User: The target is a PilZ domain-containing protein from Idiomarinaceae: MLESNDNRNFMRMSINADAKVTFHKSGETQSFNAVCLDLSAEGLSLKVPVELEKGQQLTAEVVSAGGVPSLKATAEVVHSQRLEDNSGDYILGCRIISMD
The starting binder is this nanobody: EVQLVESGGGLVEAGGSLRLSCVASGLTDDIIAMAWFRQVPGQEREFVSHIMWRSGSTYYADSVKGRFTISRDNAKNAMYLQMNELKPDDTAVYYCAAISPHRGDYSGGNLYGFWGQGTQVTVSS

Predicted complex (target, then binder):
Amino acid sequence: MLESNDNRNFMRMSINADAKVTFHKSGETQSFNAVCLDLSAEGLSLKVPVELEKGQQLTAEVVSAGGVPSLKATAEVVHSQRLEDNSGDYILGCRIISMD
Amino acid sequence: EVQLVESGGGLVEAGGSLRLSCVASGLTDDIIAMAWFRQVPGQEREFVSHIMWRSGSTYYADSVKGRFTISRDNAKNAMYLQMNELKPDDTAVYYCAAISPHRGDYSGGNLYGFWGQGTQVTVSS
Repeated sequence: MLESNDNRNFMRMSINADAKVTFHKSGETQSFNAVCLDLSAEGLSLKVPVELEKGQQLTAEVVSAGGVPSLKATAEVVHSQRLEDNSGDYILGCRIISMD
Repeated sequence: EVQLVESGGGLVEAGGSLRLSCVASGLTDDIIAMAWFRQVPGQEREFVSHIMWRSGSTYYADSVKGRFTISRDNAKNAMYLQMNELKPDDTAVYYCAAISPHRGDYSGGNLYGFWGQGTQVTVSS
């Protein structure tokens, strides 16, 4: 009998932190407020008001409390899912390319 | 399991220097960032400096900028704080802290989930 562990490659911090997302598309820089739902060494999940396609790069500036400086992640969208509430929001699953 | 052990604290005259060390053990390849905080009894912990573990990018509180230098040695799983031009106001217990994805749940807004025991720094005038 196989041991199945669907979360074998992911340990995440559920943080629900404010974030500012910046991305470049069609020669323009765009930004919006978002919520970082969770964070790991490999990725982050963002609740955002706009759909971004798989492959889109972005910068997420994740705010921390207590006078701690923000974490700035460069990431790539690997999954996007529309929320089926009346918010109009999406959940983006992102792979972290680098952190500053 | 990640464990953080500080060393290098002590008594030093104002204007002097100290170098703090923090050795991480466990799954250090999963560390996102490491930082130094300090605390004076009766006060909240104060952020001092951080270093992003993979990139090496650094950040400093205004009160220590230009005097303190944070660095890391990934081969030794170690972080350092070089403290120059020390002032009596730098007197505190200094803590090593880490952001690690091995923490399953985060609440309370501070991303640092792992903490060392602290090392005392005392700067006499």
How does it sit on the target?

Advisor: The structures here are model-generated, and every binding effect is predicted from them, not measured. Numbering runs sequentially along each chain, without an antibody scheme.

In the binder's CDR3, I99, P101, H102 and Y106 cover target M11, M13 and I15, while L111 lies among target I15, S64 and L71. CDR1 meets target L39 and S40, and CDR2 reaches target P69, L71, M99 and D100. Framework F37 and F47 rest on target V68 and P69.

User: The first trial is Y106S. The tyrosine lies against target M13 and I15 and shares a backbone hydrogen bond with S14. Does the variant outperform the start?

Advisor: No, they are predicted to perform alike, so the start stays. Serine loses the packing but keeps the backbone bond, which suggests the ring is dispensable here.

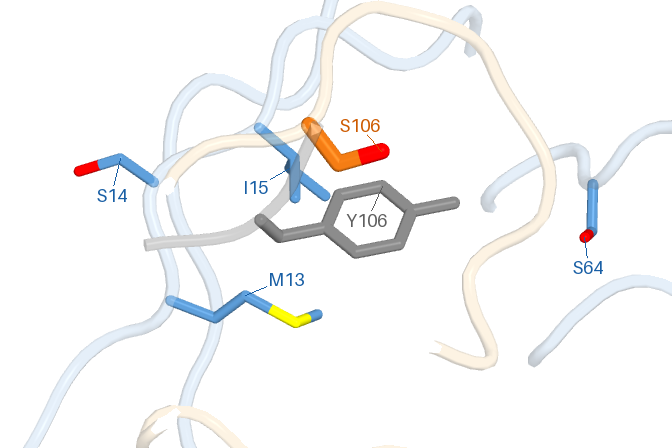
Y106S, with the old side chain gray, the new one orange, and target M13, S14, I15 and S64 blue. Only one of the repeated predictions is pictured each time, with dashes for its possible hydrogen bonds; some don't hold up in repeat predictions, and the text doesn't count them.

User: Binder S100 grazes target M13, and L111 contacts target I15, S64 and L71. Rate S100N with L111N: helps, hurts, or neutral?

Advisor: It hurts predicted binding badly, and no reliable pose emerges. A polar amide at 111 probably suits those hydrophobic neighbours poorly, though the pair isolates neither change.

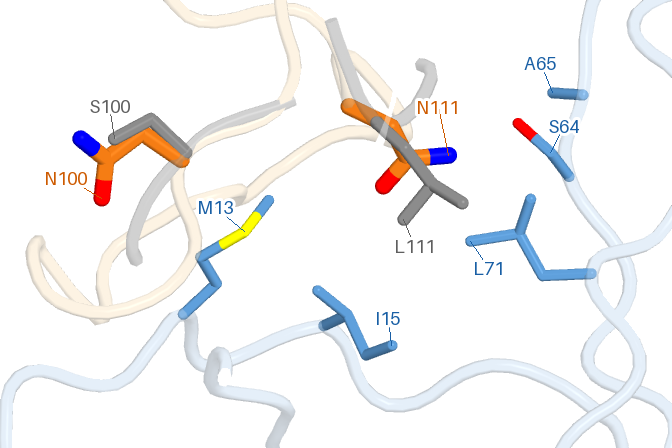
L111N and S100N laid onto the earlier pose, near target M13, I15, S64 and L71.

User: S100L with Y106N replaces that same serine and the ring covering target M13 and I15. Would this be preferred over the start?

Advisor: No, neither is predicted to bind better. The pose shifts, N106 hydrogen-bonds to the backbone of target I15 and N16, and L100 finds no lasting partner. Some CDR3 packing is lost and binder D30 nears the like-charged target E42, perhaps offsetting the new bonds.

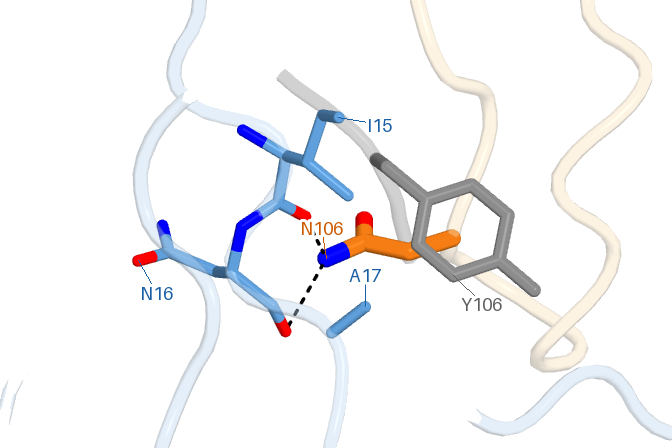
Y106N near target I15, N16 and A17, with the old binder laid onto the new pose.

User: Binder S57 touches target D100, and P101 rests on target M11. Does S57D with P101I outperform the start?

Advisor: No, it is predicted to underperform by far, and cannot be placed with confidence. Aspartate may repel target D100, or losing proline may loosen CDR3.

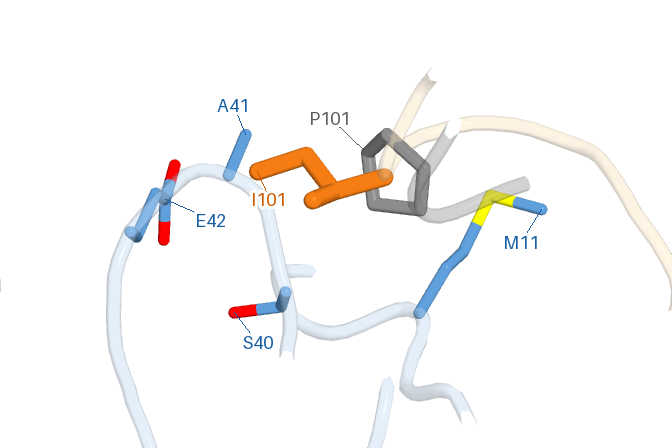
P101I laid onto the earlier pose, near target M11, S40, A41 and E42.

User: Now S57D, beside target D100, comes with H50K, whose histidine brushes target P69. Does that help, hurt, or make no difference?

Advisor: It is predicted to be neutral. The binder adopts a different pose, with K50 hydrogen-bonding to the backbone of target P49 and G88 and D57 lacking a stable contact. This says little about whether aspartate fits the original site.

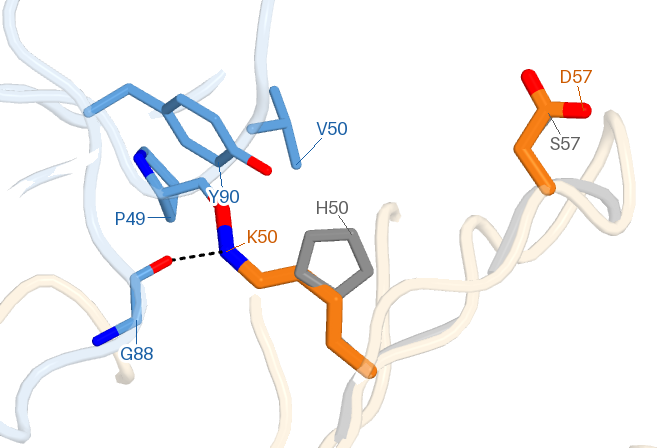
H50K and S57D near target P49, V50, G88 and Y90, with the old binder laid onto the new pose.

User: Binder Y59 leans on target P69. Would Y59I be preferred?

Advisor: No, neither has a predicted edge. Isoleucine also reaches target P69, so a nonpolar contact seems sufficient without the ring.

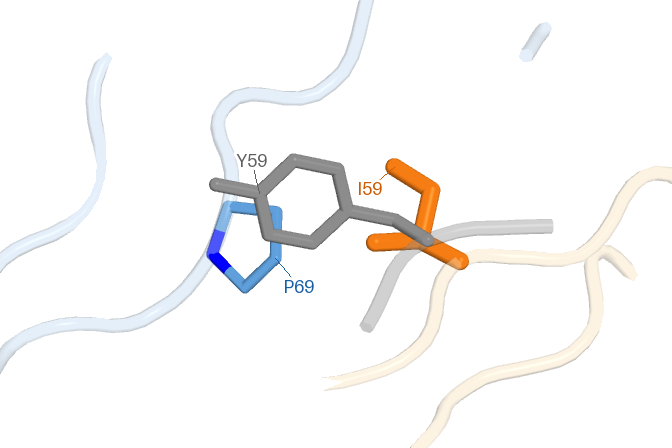
Y59I beside target P69.

User: P101K with D105P replaces the proline on target M11 and an aspartate skimming target S14. Does it outperform the start?

Advisor: No, its computed binding is far weaker, with no dependable pose. Removing one proline and adding another may distort CDR3, but no contacts are available to confirm that.

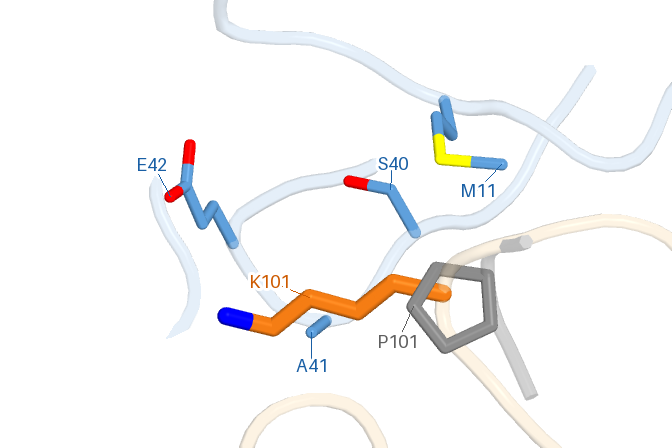
P101K laid onto the earlier pose, near target M11, S40, A41 and E42.

User: Binder Y112 sits against target V68. How does Y112H rate?

Advisor: It hurts greatly in the prediction, leaving the pose uncertain. The smaller, more polar histidine may cover the valine poorly or give CDR3 less support.

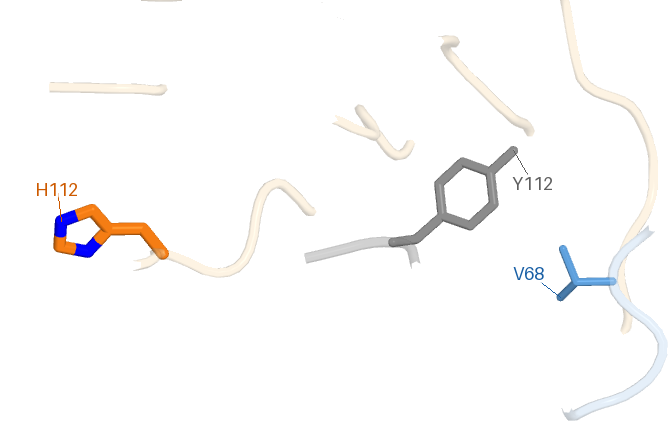
Y112H laid onto the earlier pose, beside target V68.

User: H50W with S57K alters the light touch on target P69 and the contact with target D100. Would it be preferred?

Advisor: No, the start is predicted to bind far better. The variant has no convincing pose. Two larger side chains may crowd this face, even though lysine could complement the target's aspartate.

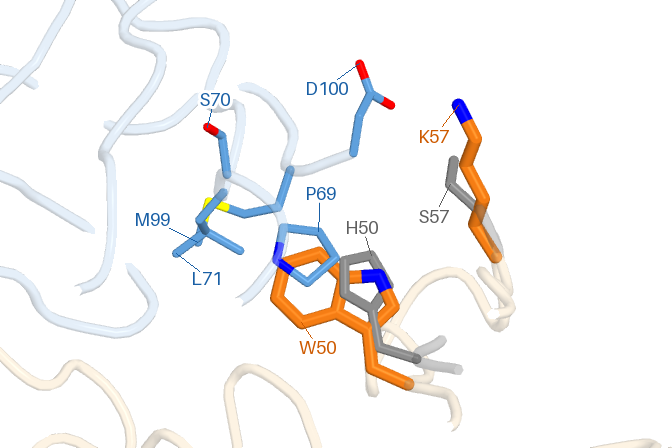
H50W and S57K near target P69, L71, M99 and D100.

User: Binder S55 only grazes target M99, as D105 does target S14. Does S55G with D105E outperform the start?

Advisor: Yes, it is predicted to outperform, and becomes the best design so far. Neither new residue holds a steady contact, and binder Y106 loses its backbone bond to target S14. The contacts do not explain the gain.

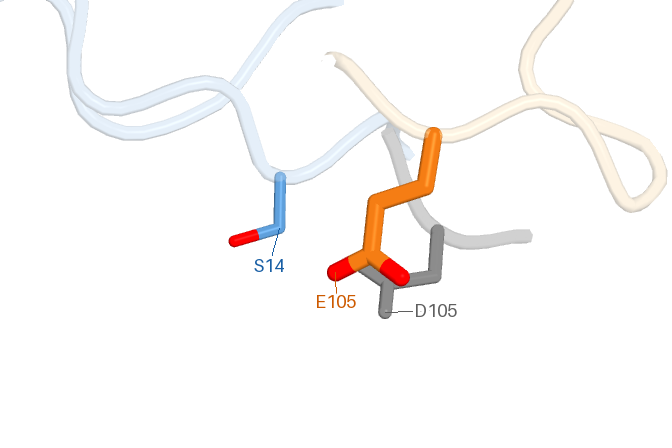
D105E beside target S14.

User: In that design, L111 contacts target I15, S64 and L71, and its backbone bonds to S64. Does adding L111I help, hurt, or do neither?

Advisor: It hurts predicted binding and is dropped. Isoleucine keeps target S64 and L71 but loses I15, and binder R54 stops packing against target E42. Branching next to the backbone may fit this patch less well.

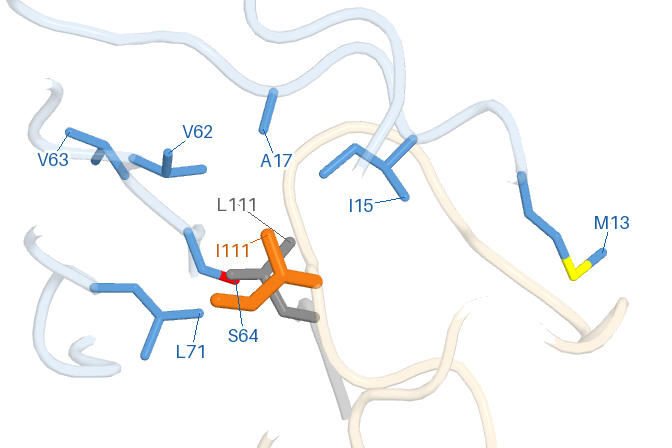
L111I among target I15, V62, S64 and L71.

User: G108P with L111W replaces that same leucine and a glycine with no regular target contact. Would it be preferred over the best design so far?

Advisor: Yes, it is expected to bind better, and both changes carry forward. P108 meets target S64, and W111 spreads across target V62, V63, S64 and L71, although binder G109 loses its bonds to target S64 and A65. Broader packing, a stiffer loop, or both could be responsible.

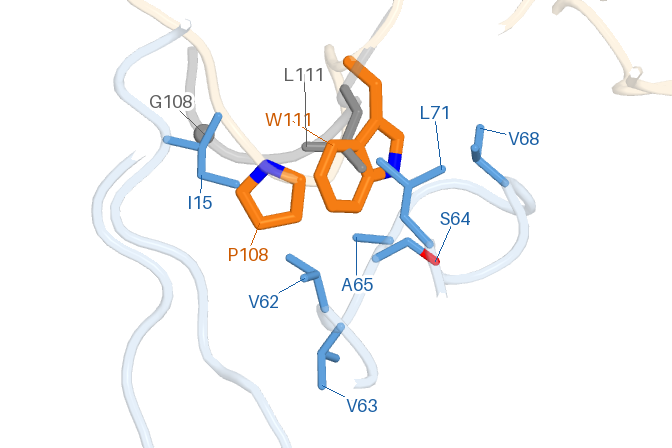
L111W and G108P near target V62, V63, S64 and L71.

User: Binder I32 now nestles among target M13, L39, S40 and M99. Does I32F outperform the best design so far?

Advisor: No, it falls far behind in predicted binding. Phenylalanine touches target L39, A41 and M99, but the pose shifts and binder R54 loses its salt bridge to target E42. The ring is probably too bulky for this spot.

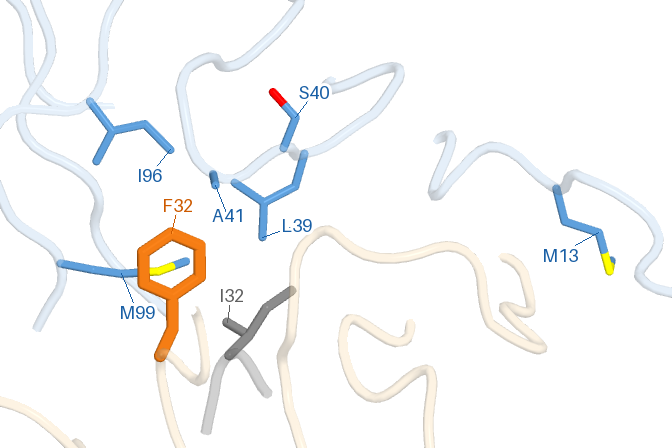
I32F among target M13, L39, S40, A41 and M99.

User: Binder S100 has only a glancing contact with target M13. How does S100E rate?

Advisor: It helps predicted binding and is kept. Glutamate has no steady target partner, but binder D29 now meets target F10, and D30 packs against target M11 and bonds to its backbone. Binder H50 loses contact with target P69. The benefit looks indirect, perhaps through loop positioning.

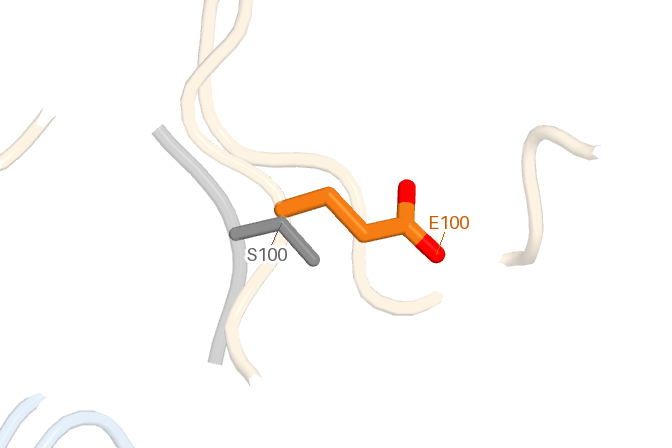
S100E, with no target residue near enough to draw.

User: Binder R54 lies along target F10, A41 and E42, forming that salt bridge, while G104 brushes target S14. Would R54N with G104D be preferred?

Advisor: No, the best design so far is predicted to bind much better. N54 loses the arginine's contacts, D104 still only brushes target S14, and CDR1 loses some of its hold on target F10 and M11. A short, neutral residue at 54 is the likelier cause, though it is not tested alone.

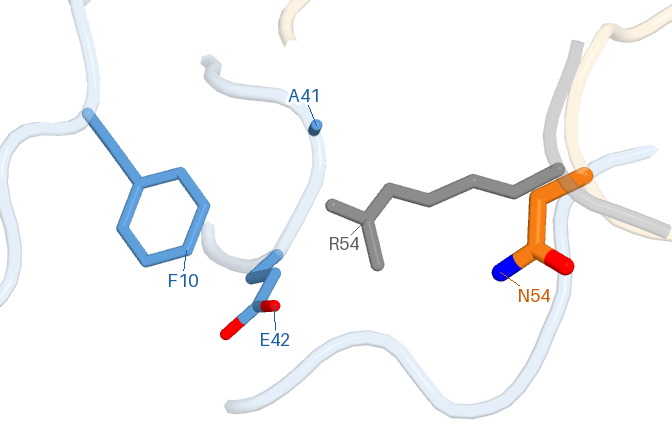
R54N near target F10, A41 and E42.

User: Binder I99 contacts target M13 and L71, and P101 covers target M11, R12 and M13. Does I99L with P101L outperform the best design so far?

Advisor: No, its modelled binding is much poorer. L99 keeps only target L71, while L101 trades target M11 and R12 for L39 and S40. Both remain nonpolar, so shape or loop rigidity probably matters.

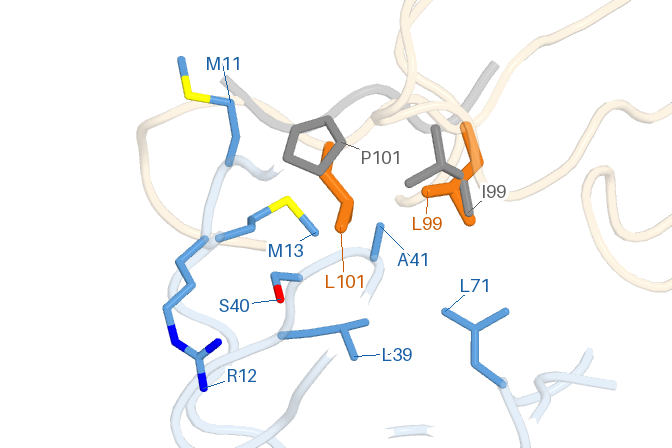
P101L and I99L near target M11, R12, M13, L39, S40 and L71.

User: Binder M52 rests on target M99 and D100, and G109 again has a backbone bond to target S64. Rate M52I with G109P.

Advisor: Neutral in the prediction, so neither is kept. I52 retains both partners. P109, lacking a backbone NH to donate, instead packs against target A65 and V68. Some contacts with target F10 and L71 fade, so gains and losses may cancel.

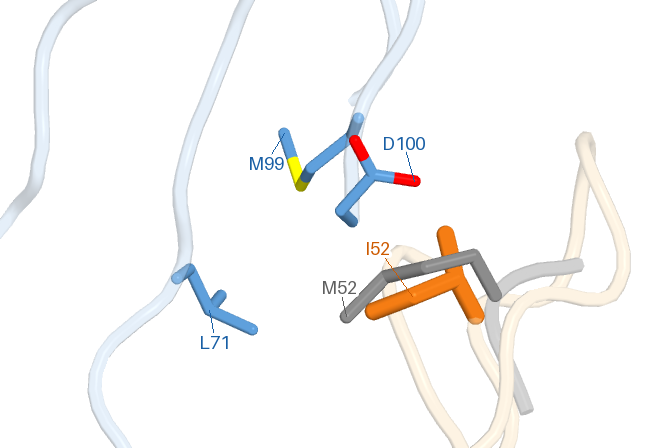
M52I near target L71, M99 and D100.

User: P101F with W111L replaces the proline over target M11 to M13 and the tryptophan now touching target M13, V62, S64, S70 and L71. Would it be preferred?

Advisor: No, the best design so far has far stronger predicted binding. No trustworthy pose emerges. Leucine at 111 is tolerated in earlier designs, which casts suspicion on P101F, though losing the broad tryptophan may contribute.

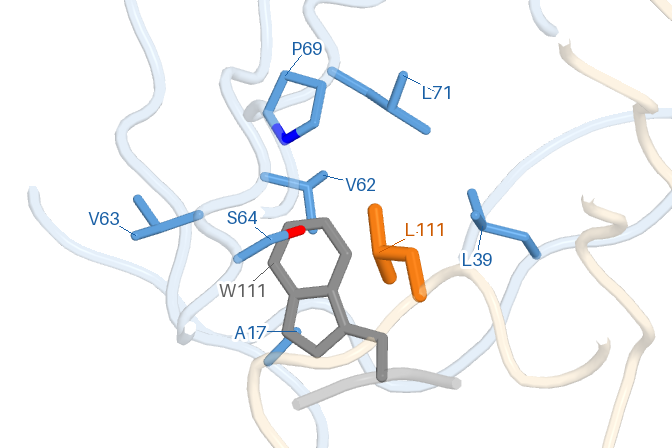
W111L near target V62, V63, S64 and L71.

User: Which design is best overall?

Advisor: The one carrying S55G, S100E, D105E, G108P and L111W. It has a confidently modelled interface and is predicted to bind far better than the start: EVQLVESGGGLVEAGGSLRLSCVASGLTDDIIAMAWFRQVPGQEREFVSHIMWRGGSTYYADSVKGRFTISRDNAKNAMYLQMNELKPDDTAVYYCAAIEPHRGEYSPGNWYGFWGQGTQVTVSS

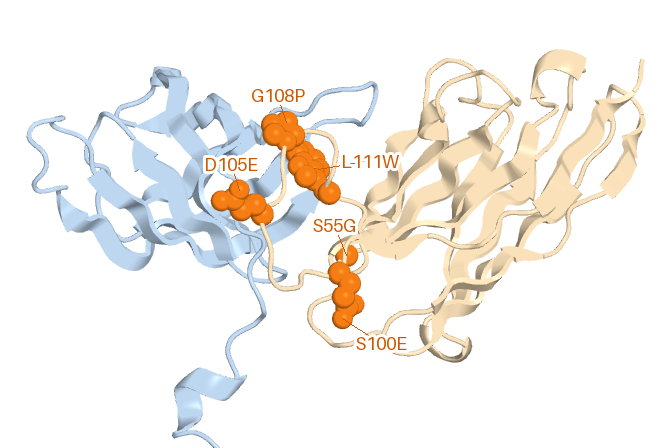
The final complex, with the target pale blue, the binder pale orange, and side chains that differ from the start as orange spheres.

User: What does this target want from a binder?

Advisor: The predictions favor closely fitted nonpolar packing from CDR3. Binder I99 and P101 cover the target's M11 to M13 stretch and L71, while W111, introduced together with P108, covers the patch around target V62, S64 and L71. Around these, they favor a compact I32 by target S40 and a long, positive R54 against target E42. Binder D29 and D30 engage target F10 and M11, M52 and a small polar S57 meet target D100, and F37, F47 and Y59 cover target V68 and P69. Glutamate at binder 100, and G55 together with E105, are favored without steady contacts of their own.

Binder positions 52, 59 and 106 appear tolerant of the replacements tried. The predictions argue against phenylalanine at 32, isoleucine at 111 and histidine at 112, each tested alone. From paired changes only, they also argue against asparagine at 54 or 111, tryptophan at 50 with lysine at 57, and every replacement of P101 tried.